Side chains at the interface of a minibinder and a putative pre-16S rRNA nuclease

The starting design was a 67-residue minibinder modelled against a putative pre-16S rRNA nuclease from an Acidimicrobiaceae bacterium, possibly just one domain of that protein. All structures and binding outcomes here were predicted, with no experimental measurements behind them.

Target sequence: MRTVALDMGDKRIGIAVSDSNGLLAVPSRVFKRGSDRLGDLRKLASELAEYDAMTVVVGLPLSLSGEIGPKAMMVLEEIELLRAELPNLAVVTHDERMSTISASRALFDAGRSSRSLRQVVDASSAAIILQSWLDANRN

Starting binder sequence: LLEEVRAFLRQYFGGGRRPPPTLKFILVQSLKMMIEQVGVDPDDIERLVEEEVDDEDFKRRLREALQ

Predicted starting complex, target first:
């Protein structure tokens, strides 16, 4: 069974999936948000169900001090909506503070991400989150 | 476009950093996505990697993945 990870961005959600052995994280794709938050999350949940996963890992963007800021609160709200849509999957959080950071912000020079590499950056960010979780949760 | 690829590489390899093997696997898949989904020229990818990356294991992994 596979594990899927999400990097819940403002405009896009990066998606990564574990390999068949549950050892290596692979960047998969990007889900683009629209104007309907609940509708978007229902569509996302439907897509997640097709991965045949047992676990969904969501990156939690805590502050550097470990406190829950506005971004983390929004992510926690969306997690509850996903749990309601995915009752058979474990939806868990993973602390982003110590990961190799913010691949979605890799193109910080201009203050805006490249349109050309956007999907790669977002999917890679999700894979980094997933790999960190896989490494921490090996049996 | 190529400067964006360079910045991506510098994020993970800058300062002579050598990512652990599992991150190197992810980065190879990311570069493959750049080629396959974005249309970046594989020759340009290899050139930028030679310029920005000192990790010979990563270069070998990338060559194998691009065969």
């Amino acid at each position: 069974m596979r594990t899927v990870a999400l990097d819940m961005g403002d405009k896009r959600i990066g998606i990564a999936v574990s390999d068949s052995n549950g050892l290596l994280a692979v960047p998969s794709r990007v889900f683009k948000r629209g104007s309907d938050r609940l509708g978007d999350l229902r569509k996302l949940a439907s897509e997640l169900a097709e991965y045949d996963a047992m676990t969904v890992v969501v990156g939690l963007p805590l502050s550097l001090s470990g406190e829950i800021g506005p971004k983390a609160m929004m992510v926690l709200e969306e997690i509850e909506l996903l749990r309601a849509e995915l009752p058979n999957l474990a939806v868990v959080t993973h602390d982003e503070r110590m990961s190799t950071i913010s691949a979605s912000r890799a193109l910080f020079d201009a203050g805006r991400s490249s349109r050309s590499l956007r999907q790669v950056v977002d999917a890679s960010s999700a894979a980094i989150i997933l790999q960190s979780w896989l490494d921490a949760n090996r049996n | 476009l190529l400067e964006e690829v360079r910045a991506f590489l510098r994020q993970y390899f800058g300062g002579g950093r050598r990512p652990p093997p599992t991150l190197k696997f992810i980065l190879v898949q990311s570069l493959k996505m750049m080629i396959e989904q974005v249309g970046v020229d594989p020759d340009d990818i290899e050139r930028l990697v030679e310029e920005e990356v000192d990790d010979e294991d990563f270069k070998r992994r990338l060559r194998e993945a691009l065969q």

The binder met the target mainly through two helices. On the first, E4 hydrogen-bonded to target S114 and Y12 lay against target I128. On the second, T22 and I26 met target Q131, F25 covered target L24 and V26, and S30 hydrogen-bonded to target S124. Further along, M33 and M34 rested on target V120.

1. Bearing E4L and Q37N, the binder was predicted to bind less strongly than the starting design, which remained the running best. Leucine reached target F108, R112 and S113 but could not keep the glutamate's hydrogen bond to target S114. Binder position 37 traded one glancing contact for another. Neither edit could be blamed separately.

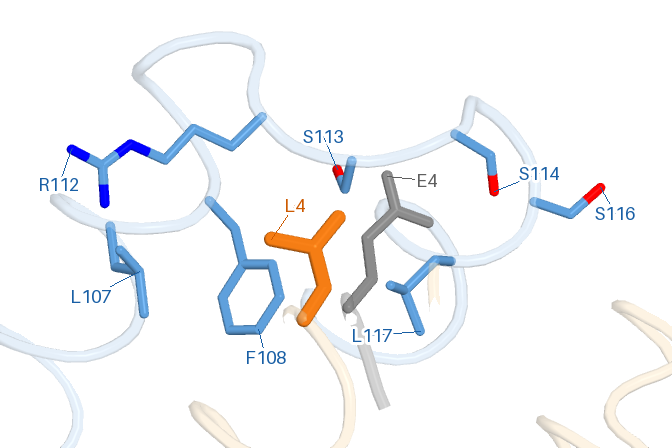
E4L near target F108, S114 and L117, with the old side chain gray, the new one orange and target residues blue. Dashes in these pictures mark polar contacts in a single prediction; some don't hold up in repeat predictions, and the text doesn't count them.

2. In comparison to the running best, the binder carrying S30A showed no change in predicted affinity, and the edit was not kept. Removing the hydroxyl ended the hydrogen bond to target S124, and alanine only grazed target P27, V120 and S124. That bond apparently contributed little, perhaps because a hydroxyl must give up water to form it.

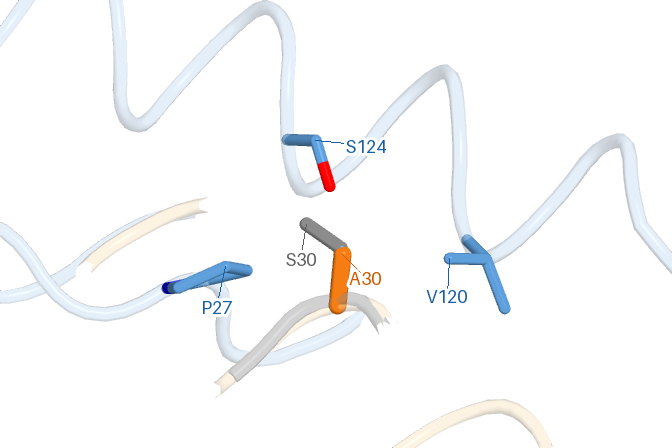
S30A beside target P27, V120 and S124.

3. The T22Q variant showed essentially unchanged binding in the model and was set aside. Glutamine lay against target Q131 as threonine had. A few contacts appeared elsewhere, including a hydrogen bond from binder Q37 to the backbone of target S28, but the longer polar side chain brought no evident benefit.

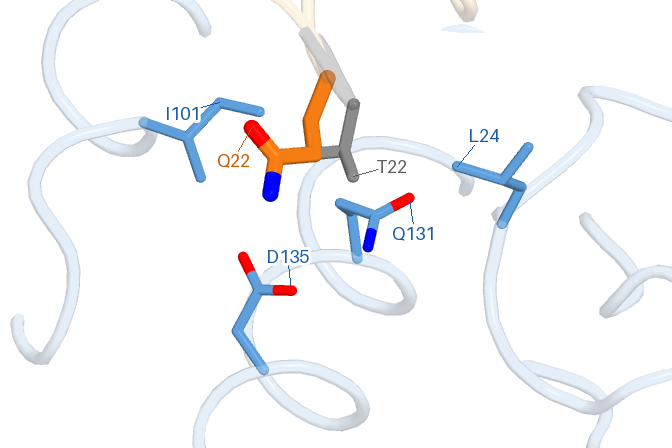
T22Q among target L24, Q131 and D135.

4. According to the prediction, the V5Y variant bound far worse than the running best, and it was dropped. Valine had only brushed target L117. With tyrosine, no reliable arrangement of the complex emerged, so the cause stayed uncertain. The large ring may have crowded the interface or the binder's own fold.

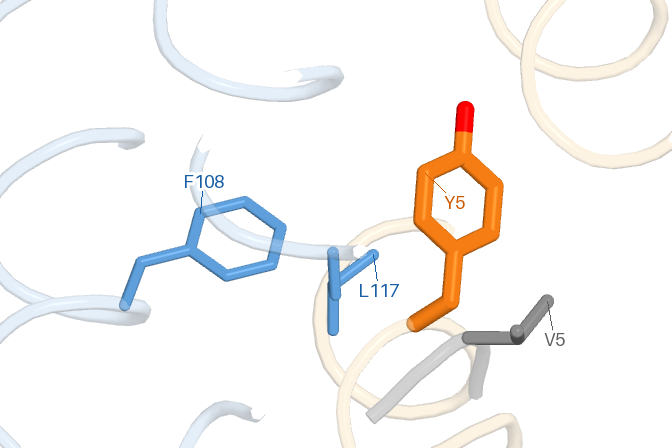
V5Y near target F108 and L117.

5. It seemed from the model that the Q11P variant bound more strongly, and it became the running best. Glutamine had made no lasting contact, whereas proline settled against target S104 and L107. Proline usually disturbs a helix, but here its compact nonpolar ring plausibly suited the leucine surface. The gain came although binder E4 lost its hydrogen bond to target S114.

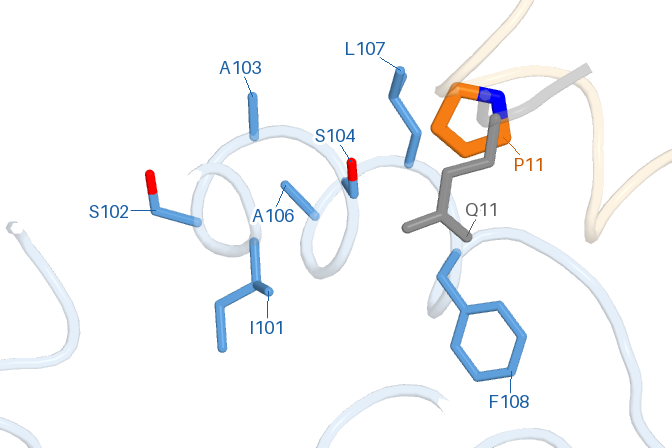
Q11P beside target S104, L107 and F108.

6. With Y12R, the binder was expected to bind less strongly, and the edit was rejected. Tyrosine had rested on target S104 and I128. Arginine lay on target L107 and F108 instead, and binder F8 lost touch with target V121. A flexible, charged side chain was probably a poor substitute for a ring on this largely nonpolar surface.

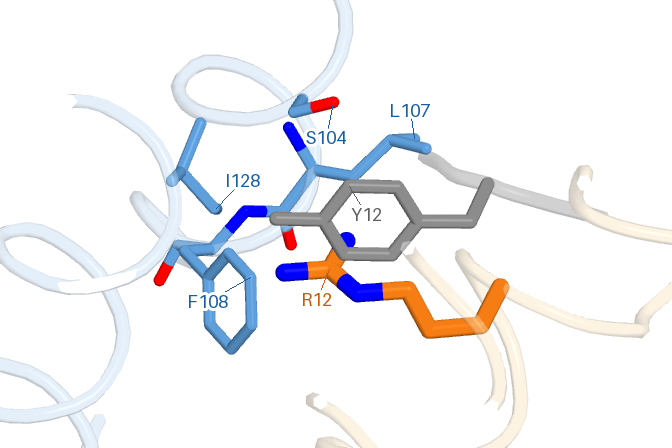
Y12R among target S104, L107, F108 and I128.

7. Relative to the running best, the binder carrying L1A and Y12F gained predicted affinity, and both edits were carried forward. Phenylalanine kept the contacts with target S104 and I128 and added target T100, while binder position 1 hardly met the target before or after. Keeping the ring while shedding its polar hydroxyl may have helped, although the paired edits left the credit unresolved.

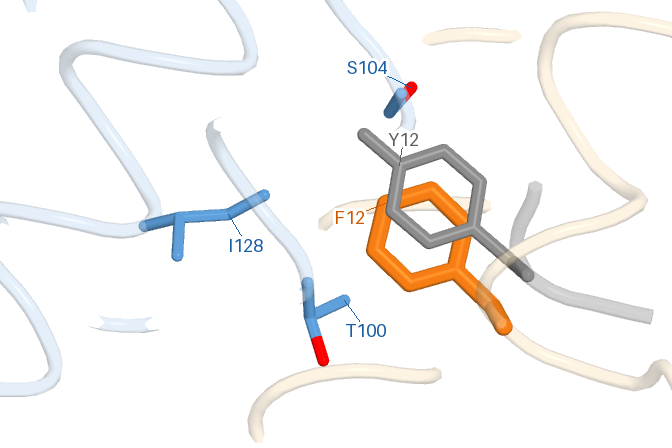
Y12F with target T100, S104 and I128.

8. The variant with F25G and Q29N showed poorer computed binding and was discarded. Glycine left no side chain to cover target L24 and V26, and the shorter asparagine only skimmed target P27, where glutamine had packed. Both edits thus withdrew contact from the same stretch of the target. Glycine may also have loosened the binder's helix.

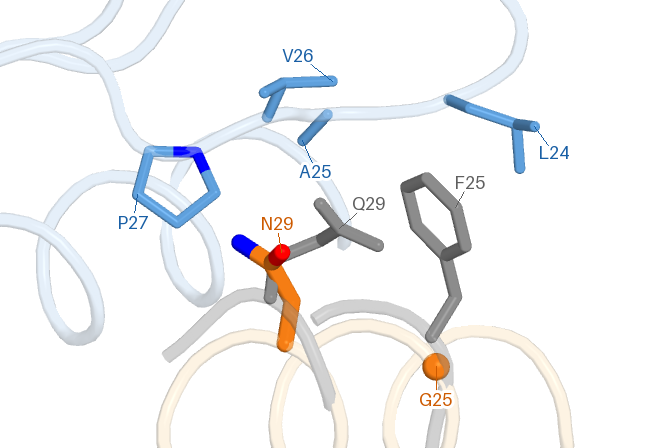
F25G and Q29N opposite target L24, V26 and P27.

9. By the prediction, the E4Y variant bound no differently from the running best, so glutamate stayed. Both side chains lay against target F108, S113 and L117. Glutamate had hydrogen-bonded to the backbone of target S114, and tyrosine bonded to that of target R112 and S113 instead. The site apparently accepted quite different side chains able to combine packing with hydrogen bonding.

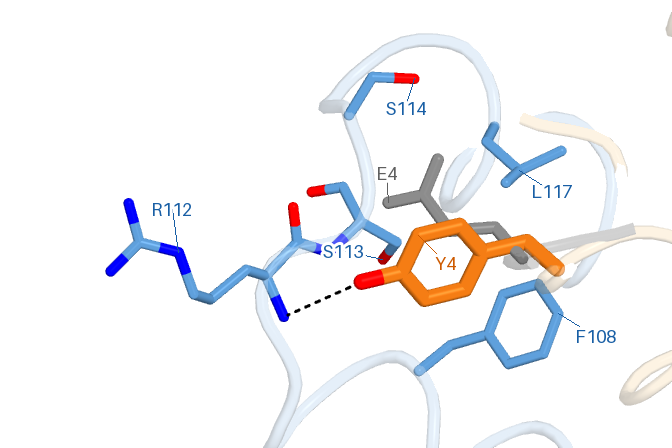
E4Y near target F108, R112, S113, S114 and L117.

10. The T22V variant appeared in the model to bind more strongly, and it became the running best. Valine, similar in shape to threonine but lacking its hydroxyl, kept the contact with target Q131 and lost that with target L24. Elsewhere, binder F12 reached target L107, and binder E4 shifted to hydrogen-bond with target S114 and S116. The local contacts did not explain the gain, though a small nonpolar group may have been easier to bury.

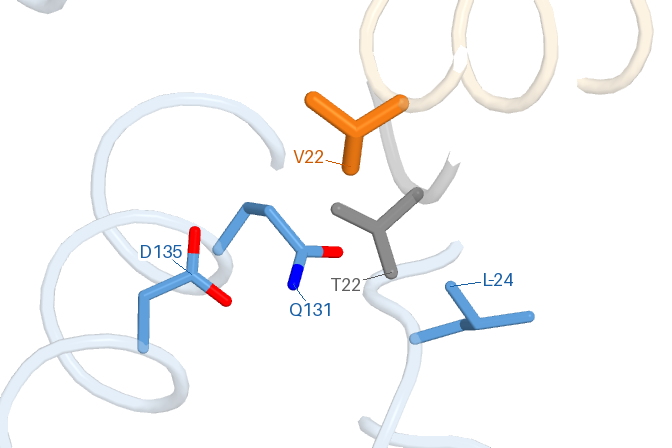
T22V among target L24, Q131 and D135.

11. Bearing E4V and S30N, the binder was predicted to bind far less strongly, and neither edit was kept. The complex could not be modelled with confidence, so the new contacts were unknown. Valine could not reproduce glutamate's hydrogen bonds to target S114 and S116, and asparagine may have been too bulky beside target S124. Either edit, or both, could have been responsible.

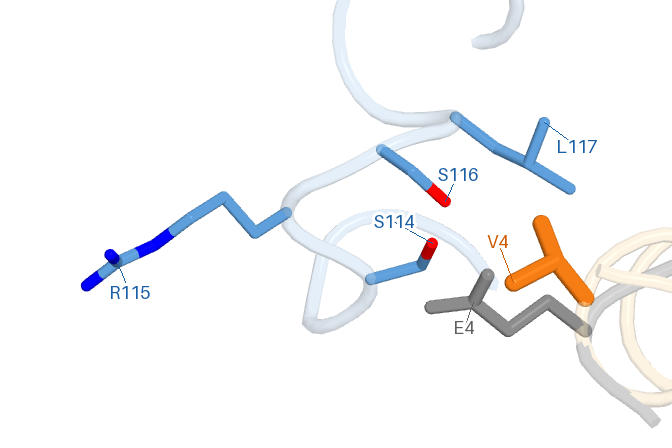
E4V near target S114, S116 and L117, with the variant laid onto the earlier design's pose.

12. Compared with the running best, the binder carrying P11F showed a large loss of predicted affinity, and proline was retained. Phenylalanine still met target L107 and also reached target A110. However, binder F8, I26 and V38 lost their respective contacts with target V121, Q131 and S116. Such scattered losses suggested that the bulky ring, or the removal of proline's backbone constraint, had shifted the binder.

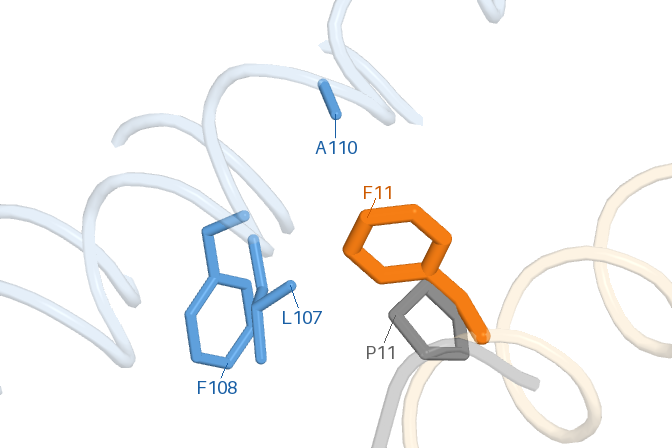
P11F beside target L107, F108 and A110.

13. The variant with I26V and L27F showed much poorer binding in the model and was dropped. Valine kept target A127 but exchanged target Q131 for A25. Leucine at binder position 27 had packed against target F108, whereas phenylalanine found no stable partner. A larger hydrophobic residue had therefore made less contact, though the two edits could not be weighed separately.

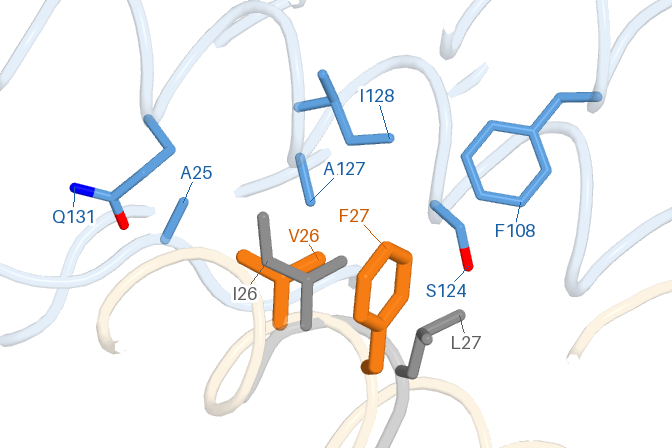
I26V and L27F near target A25, F108, A127 and Q131.

14. According to the prediction, the variant with V22L and L27F bound far worse than the running best, and it was rejected. Leucine met target Q131 as valine had, but F27 merely grazed target L107, and binder F8 lost target F108 and V121. L27F was common to this design and the previous one, making it the likeliest cause, although it was never tried alone.

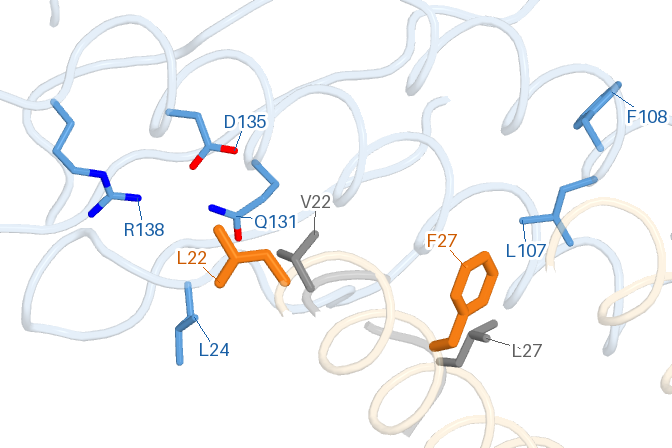
V22L and L27F near target L107, F108 and Q131.

15. The model suggested that the F25E variant bound less strongly than the running best, so it was not adopted. Glutamate still touched target L24 but no longer target V26, and binder F12 and L27 came away from target F108. This single edit supported the idea that the leucine and valine patch preferred a broad nonpolar ring to a charged group.

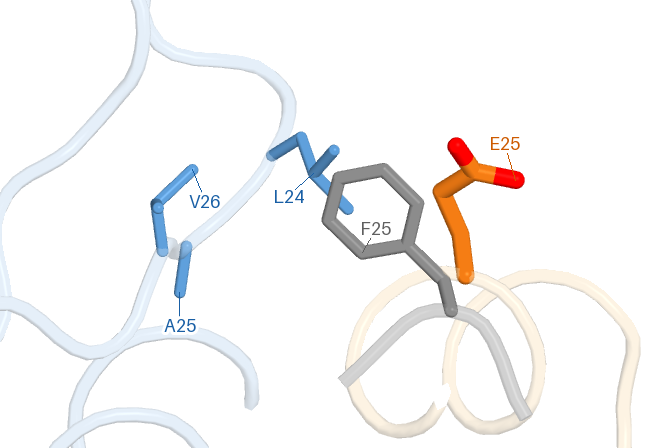
F25E opposite target L24, A25 and V26.

16. With I26M and M34Y, the binder was expected to bind with about the same strength, and the running best stood. Methionine kept target A127, lost Q131 and reached F108 and I128. Tyrosine preserved the packing on target L117 and V120 and added a hydrogen bond to target S116. These gains may have been offset elsewhere, as binder F8, L27 and M33 each lost contact with a partner.

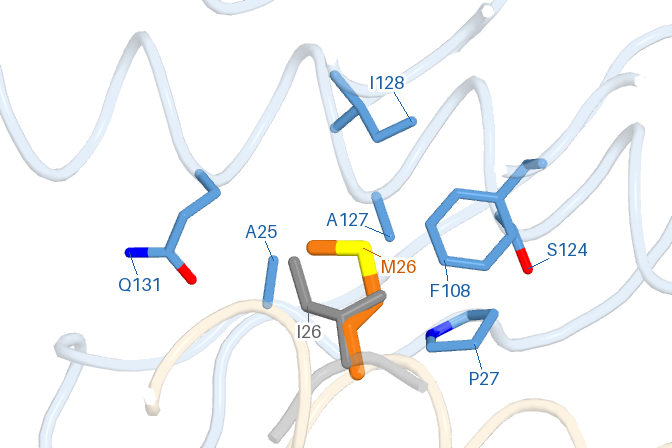
I26M among target F108, A127, I128 and Q131.

17. In comparison to the running best, the binder carrying F25Y showed no change in computed affinity, and phenylalanine stayed. Tyrosine covered target L24 and V26 just as phenylalanine had. The shared aromatic ring seemed to be what mattered, with the added hydroxyl tolerated but of no clear use.

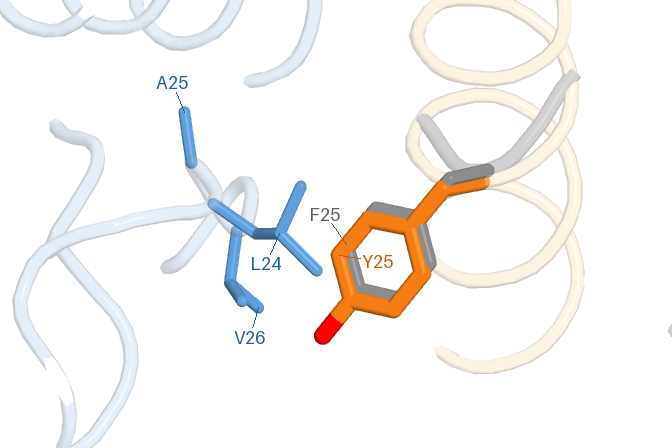
F25Y opposite target L24, A25 and V26.

18. The variant with F25L and V38M showed far poorer predicted binding and was discarded. Leucine held target L24 but not V26. Methionine touched only target S116, whereas the shorter, branched valine had also met L117 and Q119. Binder F8 and F12 both left target F108. Nonpolar character alone was apparently not enough, though the loss could not be assigned to either edit.

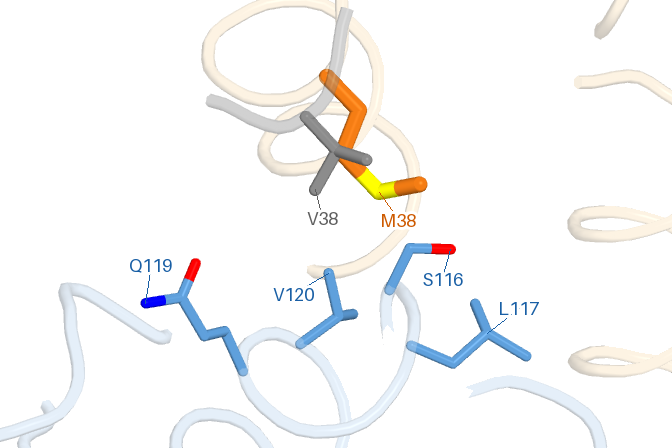
V38M beside target S116, L117, Q119 and V120.

19. The S30A variant, now made on the current running best, seemed in the model to bind about as strongly, and serine was kept. As in design 2, the hydrogen bond to target S124 gave way to light contact with target P27, V120 and S124. The same result in a different background strengthened the inference that this bond was dispensable.

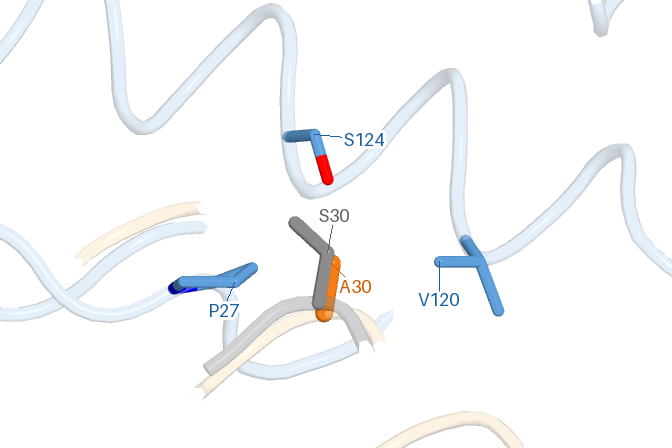
S30A with target P27, V120 and S124.

The best design overall was design 10, which carried L1A, Q11P, Y12F and T22V. It was predicted to bind far better than the starting design, and its interface was modelled with confidence.

Final binder sequence: ALEEVRAFLRPFFGGGRRPPPVLKFILVQSLKMMIEQVGVDPDDIERLVEEEVDDEDFKRRLREALQ

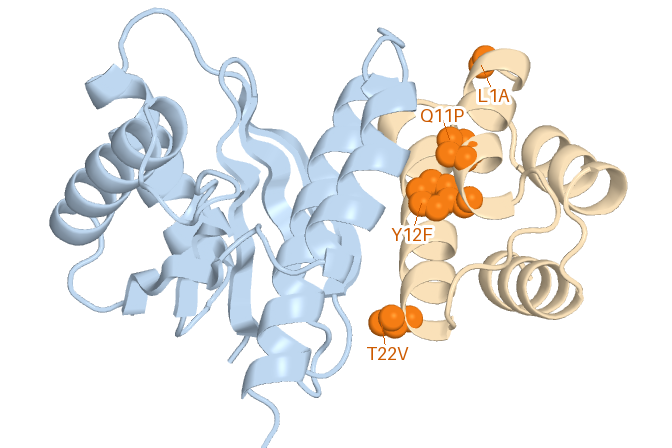
The whole final complex, with the target pale blue, the binder pale orange and the side chains that differ from the start as orange spheres.

Taken together, the predictions favored closely fitted nonpolar side chains. Target L107 and F108 were served by binder F8, P11, F12 and L27, with proline preferred at position 11 and an uncharged ring at 12. Target L24 and V26 were best covered by phenylalanine or tyrosine at binder position 25. Beside target Q131, the predictions favored valine at binder position 22, with I26 alongside. Binder M33, M34 and V38 completed the interface around target L117, Q119 and V120.

The polar positions allowed some choice. At binder position 4, glutamate and tyrosine, both able to hydrogen-bond to the target near S114, fared alike. At binder position 30, serine and alanine were interchangeable.

The predictions argued against a large ring at binder positions 5 and 11, and probably at 27, and against arginine at 12 or glutamate at 25. They gave weaker warnings, drawn only from paired edits, against leucine or valine at 4, glycine or leucine at 25, asparagine at 30 and methionine at 38.